# Editing a nanobody against Herpetosiphon MsrA

The target was the peptide methionine sulfoxide reductase MsrA from Herpetosiphon: MIERIIVGAGCFWGVEAAFGALAGIVQTQAGYAGGWTEQPSYEDVCAGSTGHAEVVELHVDLTIISLNELLGYFWAMLEPPADPDPQYRAMIICSNAAQLELALASKLAQPQLVDYSVEIKLDLPFYPAEEYHQQCYRKWRDRFERRAKVV

The starting binder was a nanobody of 117 residues: QLQLVESGGGLVQAGGSLRLSCTASGSVEVIGWFRQGPGKEREFVASITVGRGRTYYVDSVKGRFTISRDNAKNTLYLQMNSLKSEDTAVYYCAALMLIDDKTTNHWGKGTRVTVSS

Predicted structure:
């Protein structure tokens, strides 16, 4: 059973790399969500006029990893912002009411997050980021490994 | 403002039982219990979702504690069985509300549970 969930925890390059390495994550897509503009470019988001955060859409094989386990990794990667930048804010965008209730229960259970507000939303629009932002770590590593083999 | 009022704490001997209650003054998304033992950090104990009634427990209380909710009275219960001295703590009712899509945590004043040997 494949379910979709969207998470934001800072720069989506690092978030995509971290989650993409987990068993049970069958697909990742970096993008933007949580703002008020449609189809923003990376430049628009960086300018701060869109209200969007960097997020990663995850397609999760629930026969391999539970959503509760996945959210455990999400909470563990959160760092309270030293500089509150809306582009890098923490958020979870759920695809259904069951995911929403689980995310809320999971957040309540985290004593380290008592005073840290996290946006947890249902069914927000997701806008894919430009192709050059997708799977950046994997693409870089693949190119490096090809060059190493030639040598 | 959301008000959370705990009751039911007291002194009980090891192996005994106690039932805590928490009444909420308004709507919440998830409600549950934390506890803080002497010289320890506050820790999660159990929670229940208001919508589907899903329950969650910390491992140390599974099989001994049961969380439940009375929707008509807007009241949360924690049935604590087979109590141990390690369960001695101030127990706090805690709830999570969703306001403008942001999570906010709310706390009661706490109720003391003392488990004597």

The site centred on a target helix running from Ala97 to Ala109. It offered a nonpolar face made of Leu104, Ala105 and Leu108, bordered by the charged Glu101 and Lys107. Beyond the helix, a loop containing Pro111 and Val114 led into a strand from Glu119 to Lys121.

Residues are numbered sequentially along each chain, without an antibody numbering scheme. Every structure, gain, loss and tie described here was computed rather than measured. Each variant was made from the best design so far, called the baseline, and compared with it.

## 1. Thr49 to Lys

The binder bearing Thr49 to Lys was predicted to underperform the starting design by a wide margin. Thr49, in the binder's second complementarity-determining region (CDR2), had rested against the target's Glu101 and formed a hydrogen bond with it. With lysine, no reliable binding arrangement emerged. Lysine can pair with glutamate, but its long chain may not have fitted where threonine sat. The edit was dropped.

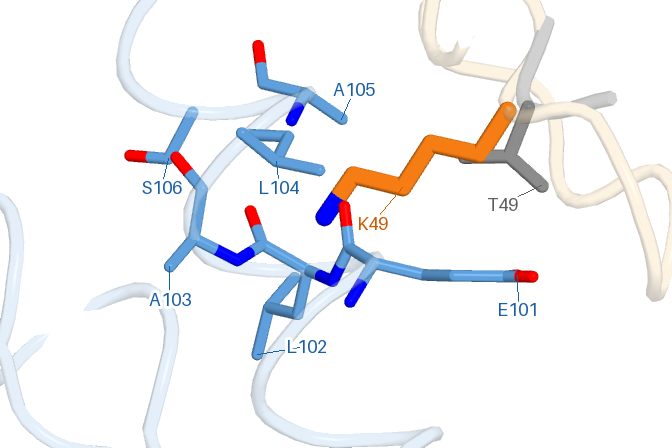
Thr49 to Lys, overlaid on the earlier pose near target Glu101 and Ala105, with the old side chain gray, the new one orange and target residues blue. Throughout, dashed lines are the polar contacts of just the one model drawn; a bond that most other predictions lack is treated as absent in the text.

## 2. Val30 to Ile

After Val30 to Ile, the binder was expected to bind far more loosely. Val30, in CDR1, had lain against Leu104, Ala105 and Leu108 on the target helix, whereas the variant could not be placed with confidence. Isoleucine is also nonpolar and branched but is one carbon larger, which suggested that there was little spare room. Valine stayed.

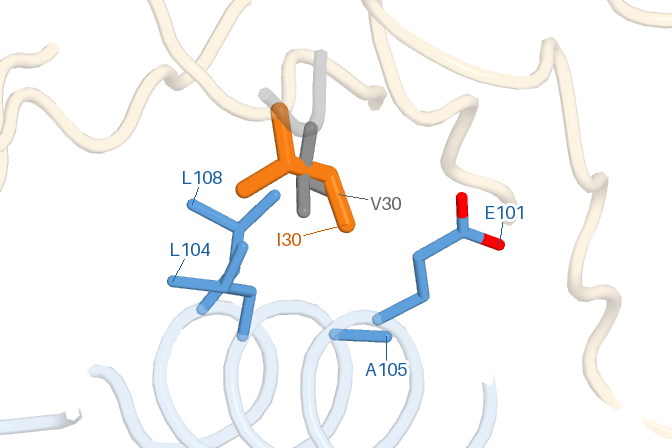
Val30 to Ile, with target Leu104, Ala105 and Leu108.

## 3. Asp101 to Ser

Versus the baseline, the Asp101 to Ser variant was predicted to be the stronger binder. The binder's Asp101, in CDR3, had made a backbone-to-backbone hydrogen bond with target Ile120 and a salt bridge with target Lys121. Serine gave up the salt bridge but kept the backbone bond and still touched Lys121, while binder Leu98 gained contact with target Leu104.

An exposed salt bridge often contributes little, because water already stabilizes both charges, and the smaller residue may have let the loop settle better. This variant became the baseline.

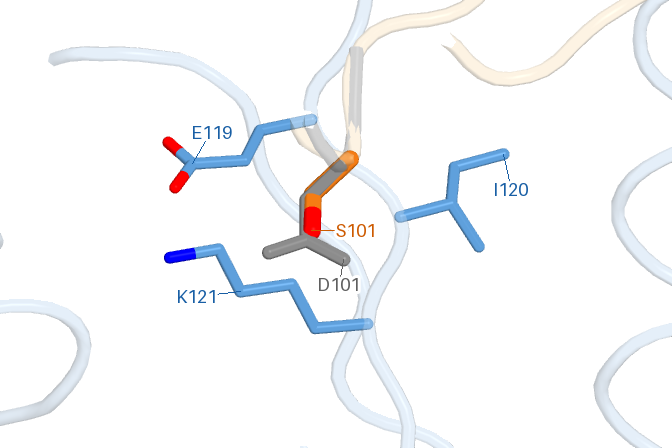
Asp101 to Ser, beside target Glu119, Ile120 and Lys121.

## 4. Asn105 to Glu

As modelled, the Asn105 to Glu variant engaged the target far less strongly than the baseline did. Asn105, late in CDR3, had formed a hydrogen bond with target Lys107 and touched target Val114. Glutamate might have paired with that lysine, yet no credible complex resulted. The contacts did not explain so large a loss, and asparagine was retained.

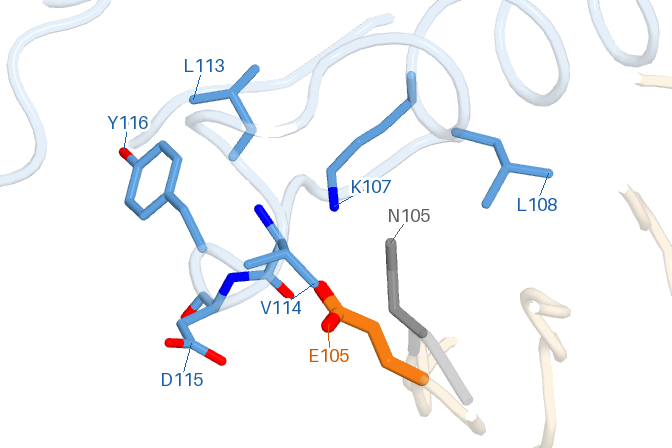
Asn105 to Glu, overlaid on the earlier pose near target Lys107 and Val114.

## 5. Ile31 to Tyr, Thr49 to Trp and Leu98 to Ile

The binder bearing Ile31 to Tyr, Thr49 to Trp and Leu98 to Ile fell far below the baseline in the predictions. Ile31 had only grazed target Leu108, Thr49 had bonded to target Glu101, and Leu98 had leaned on target Leu104. The variant had no dependable placement. Two new aromatic side chains could have crowded the helix, but no single edit could be blamed, and all three were discarded.

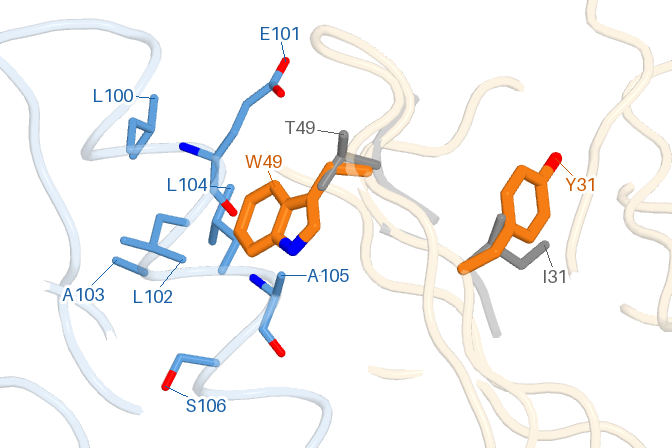
Thr49 to Trp and Ile31 to Tyr, overlaid on the earlier pose along target Leu100 to Ser106.

## 6. Ala94 to Val

After Ala94 to Val, the binder was predicted to bind tighter. Ala94, at the base of CDR3, had scarcely reached target Leu108, whereas valine packed against it. The two added methyl groups probably filled a gap beside this leucine, which binder Val30, Phe34 and Leu96 already contacted. Val94 joined Ser101 in the baseline.

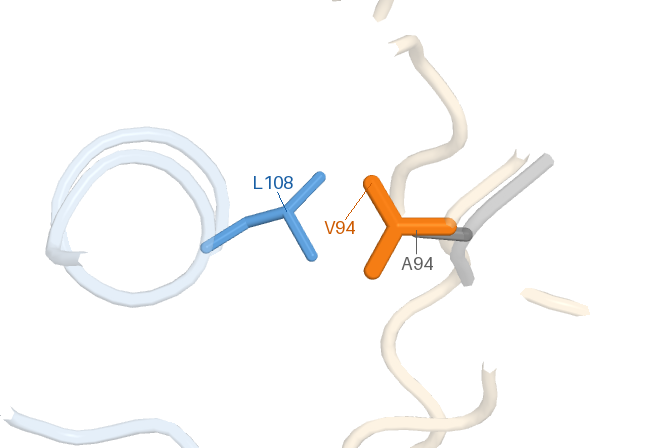
Ala94 to Val, with target Leu108.

## 7. Glu29 to Tyr, Ser47 to Val and Thr49 to Lys

Versus the baseline, the variant combining Glu29 to Tyr, Ser47 to Val and Thr49 to Lys was computed to be much the weaker binder. Glu29 had lain against target Leu104, Ser47 had brushed target Leu108, and Thr49 had held its hydrogen bond to target Glu101. No trustworthy complex was obtained after the edits. Lys49 had been damaging alone and may have been sufficient here, so the other two edits could not be judged. None was kept.

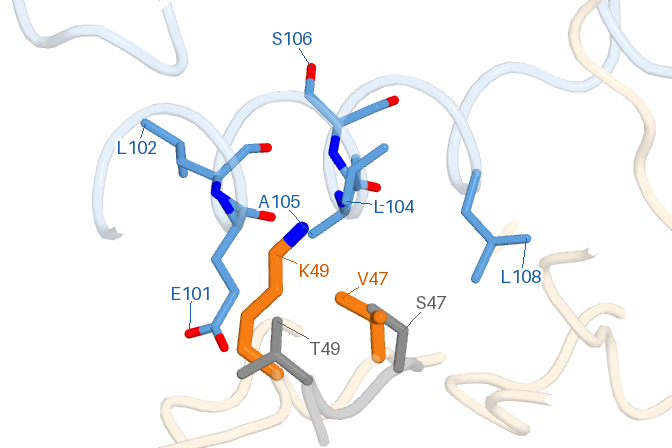
Thr49 to Lys and Ser47 to Val, overlaid on the earlier pose near target Glu101, Ala105 and Leu108.

## 8. Val30 to Gly

The Val30 to Gly variant was predicted to engage the target far less strongly than the baseline did. Glycine removed the side chain that had covered target Leu104, Ala105 and Leu108, and the binder's position became uncertain. It probably left a cavity and may also have loosened CDR1. Together with the isoleucine result, this pointed to a narrow size requirement, and Val30 remained.

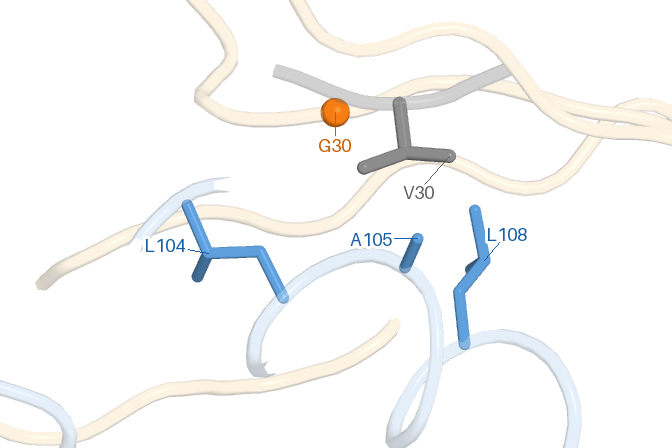
Val30 to Gly, facing target Leu104, Ala105 and Leu108.

## 9. Ser101 to Arg

The binder bearing Ser101 to Arg was computed to underperform the baseline. Arginine still touched target Lys121, but the backbone hydrogen bond to target Ile120 disappeared, as did the contact between binder Leu98 and target Leu104. A bulky, positive side chain next to a lysine may have pushed the loop away from the strand. The baseline was unchanged.

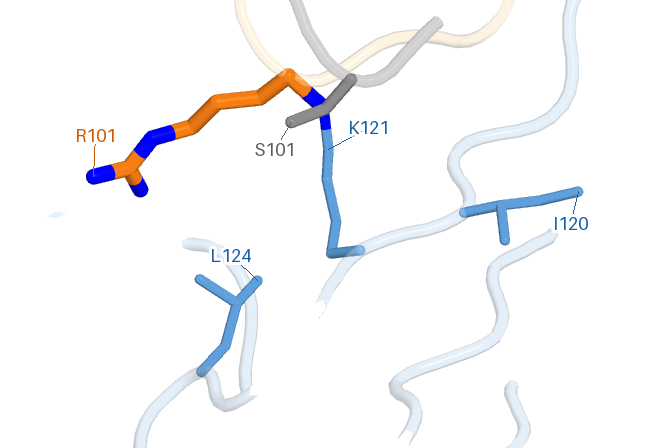
Ser101 to Arg, with target Ile120, Lys121 and Leu124.

## 10. Glu29 to Leu

After Glu29 to Leu, the binder was expected to bind much more loosely. Glu29, in CDR1, had contacted target Leu104, so leucine offered an apparently suitable nonpolar partner. Nevertheless, the variant lacked a convincing bound arrangement. That contact alone did not account for the result, and glutamate was kept.

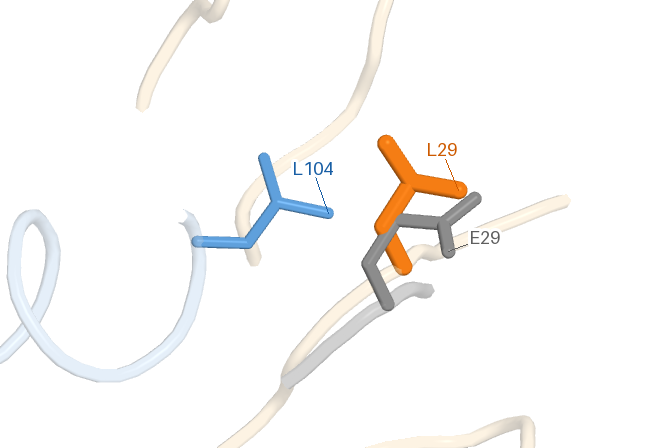
Glu29 to Leu, beside target Leu104.

## 11. Ser101 to Gly

Versus the baseline, the Ser101 to Gly variant was modelled as the stronger binder. Glycine lost the contact with target Lys121 but preserved the backbone hydrogen bond with target Ile120. Serine had beaten aspartate and arginine, and glycine now beat serine. The useful part of this position therefore seemed to be its backbone, which may have approached the strand most easily without a side chain. Gly101 was carried forward with Val94.

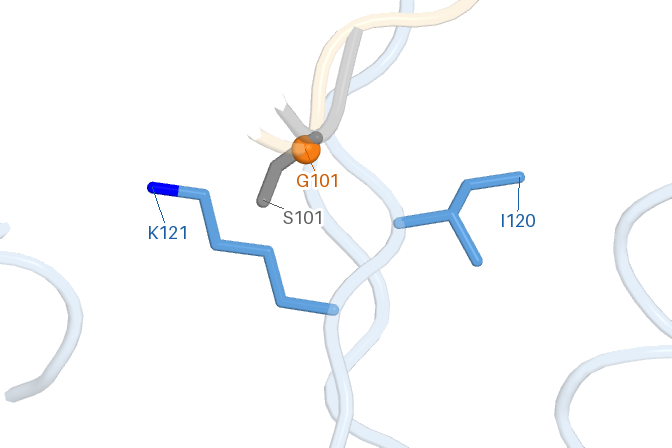
Ser101 to Gly, with target Ile120 and Lys121.

## 12. Thr49 to Ile

In the predictions, the Thr49 to Ile variant engaged the target less strongly than the baseline did. Isoleucine still touched target Glu101 but had no hydroxyl to bond with it. Binder Arg52 also lost its backbone bond to Glu101 and its contact with target Ala98, and binder Glu29 left target Leu104. A new hydrogen bond from binder Thr103 to target Lys107 did not compensate.

Threonine, small and able to donate a hydrogen bond, apparently helped to seat its neighbours on the helix. It was retained.

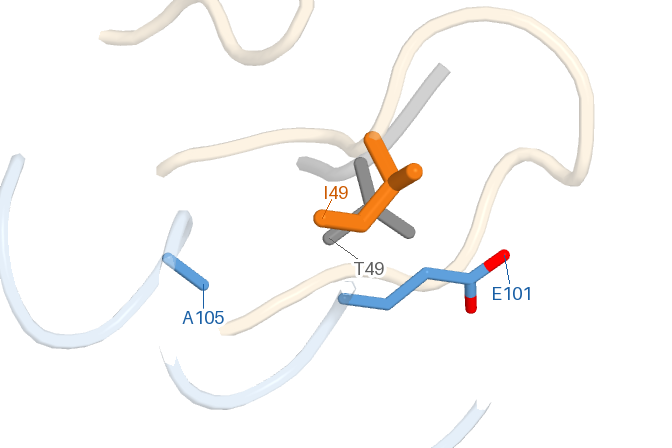
Thr49 to Ile, with target Glu101 and Ala105.

## 13. Val28 to Ala, Tyr56 to Arg and Met97 to Thr

The binder bearing Val28 to Ala, Tyr56 to Arg and Met97 to Thr was predicted to outperform the baseline. Tyr56, at the end of CDR2, had rested on target Leu102 and Ala105. Arginine instead lay against target Ser106 and formed a hydrogen bond with target Asn68, on another helix. Meanwhile, binder Phe34 lost contact with target Ala109, and binder Asn105 lost its bond to target Lys107.

Binder positions 28 and 97 made no persistent target contact before or after. Arginine's reach was thus the most visible explanation, but the other edits could have acted through loop shape. All three entered the baseline.

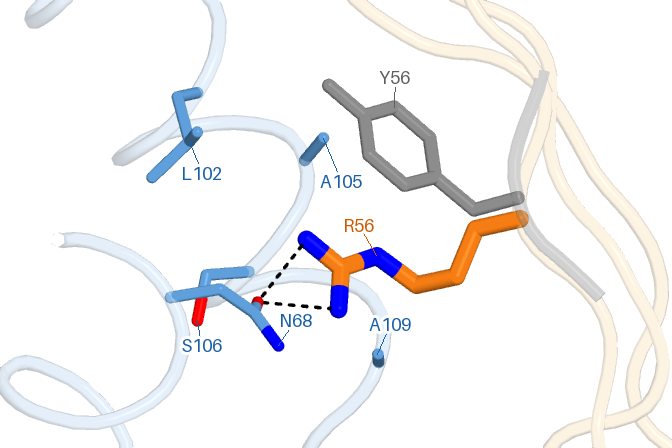
Tyr56 to Arg, with target Asn68, Leu102, Ala105 and Ser106.

## 14. Arg52 to Ser, Arg56 to Tyr and Thr103 to Val

After Arg52 to Ser, Arg56 to Tyr and Thr103 to Val, the binder was expected to bind more loosely. Ser52 kept the backbone bond to target Glu101 and added a side-chain bond, but lost arginine's packing against target Ala98 and Glu101. Tyr56 returned to target Leu102 and Ala105, giving up Asn68 and Ser106.

In CDR3, Val103 preserved the contacts with target Lys107 and Ile120 and the backbone pairing with target Val118. It lost threonine's hydroxyl bond to the Val118 backbone and a backbone bond to target Ser117, although binder Asn105 regained its bond to Lys107. Any of the three edits could have contributed to the decline, and none was adopted.

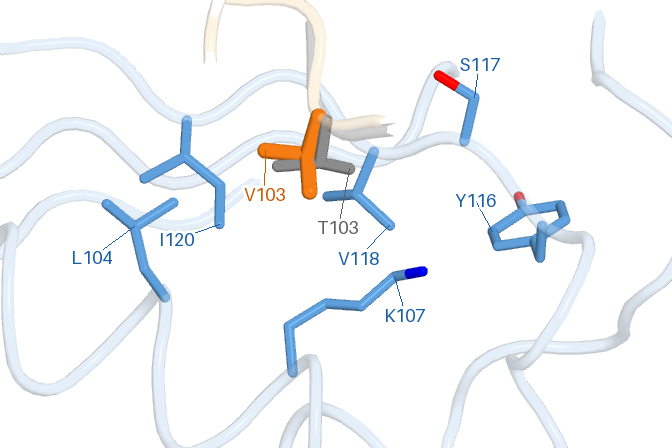
Thr103 to Val, with target Lys107, Ser117, Val118 and Ile120.

## 15. Arg54 to Phe

Versus the baseline, the Arg54 to Phe variant was predicted to be about as good a binder. Arg54, in CDR2, had made only glancing contact with target Glu101, whereas phenylalanine lay across target Ala98, Glu101 and Leu102. Binder Arg52 gained a salt bridge with Glu101 and contact with target Ala97, and binder Arg56 reached target Ala109. These additions brought no clear benefit, perhaps because shielding a glutamate from water carried an offsetting cost. The baseline kept Arg54.

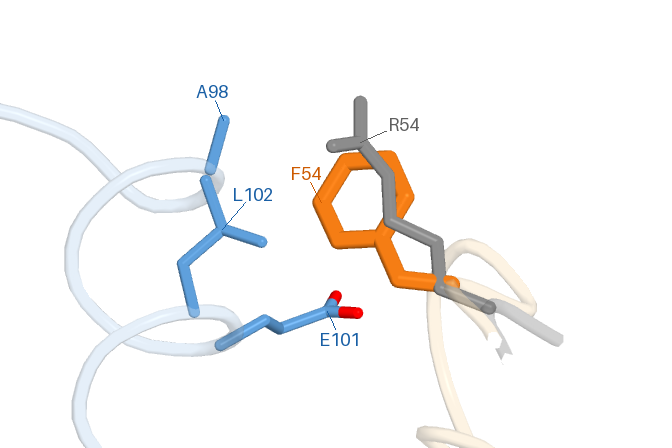
Arg54 to Phe, with target Ala98, Glu101 and Leu102.

## 16. Asn105 to Gln

As computed, the Asn105 to Gln variant engaged the target less strongly than the baseline did. In this baseline, Asn105 formed a hydrogen bond with the backbone of target Val114. Glutamine instead bonded to target Lys107 and touched target Leu108, while binder Thr103 lost its contact with Lys107. Glutamine and glutamate are both one methylene longer than asparagine, so length may have counted against both. The edit was dropped.

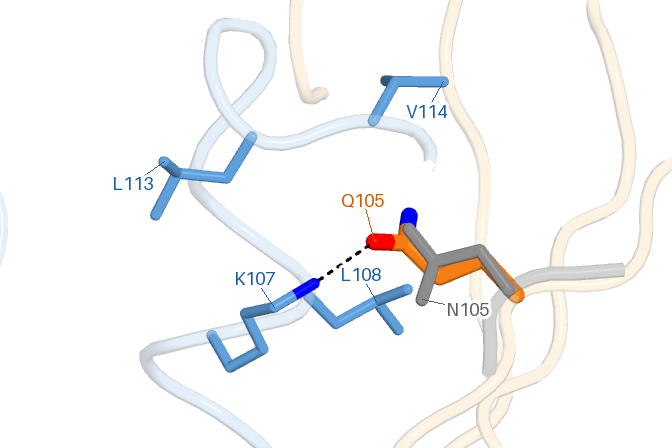
Asn105 to Gln, with target Lys107, Leu108 and Val114.

## The final design and what the target favored

The best design overall was variant 13: QLQLVESGGGLVQAGGSLRLSCTASGSAEVIGWFRQGPGKEREFVASITVGRGRTRYVDSVKGRFTISRDNAKNTLYLQMNSLKSEDTAVYYCVALTLIDGKTTNHWGKGTRVTVSS

It differed from the start by Val28 to Ala, Tyr56 to Arg, Ala94 to Val, Met97 to Thr and Asp101 to Gly. It was predicted to bind far better than the starting design, and its interface was modelled with confidence.

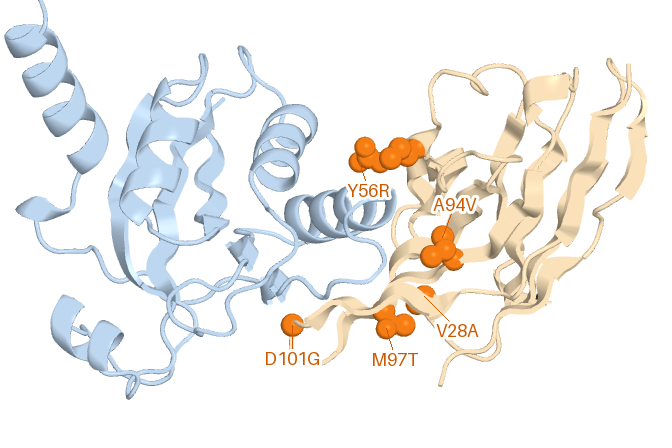
The whole final complex, with the target pale blue, the binder pale orange and the side chains that differ from the start as orange spheres.

The predictions favored a closely fitted nonpolar surface over target Leu104, Ala105 and Leu108. The binder supplied it through valines at positions 30 and 94, supported by Phe34, Leu96 and Leu98. Opposite target Glu101, they favored the small, hydroxyl-bearing Thr49.

Along the target's loop and strand, the preferred designs bonded largely to backbone: binder Gly101 to Ile120, Thr103 to Val118, and Asn105 to Val114. A long polar side chain at binder position 56, reaching target Asn68, also belonged to the best design, although it was never tested alone.

The predictions argued against enlarging or removing the side chain of binder Val30, placing larger residues at positions 49 or 101, lengthening Asn105, and replacing Glu29 with leucine. On this surface, they rewarded suitable size and backbone hydrogen bonding more consistently than opposite charges or extra contacts.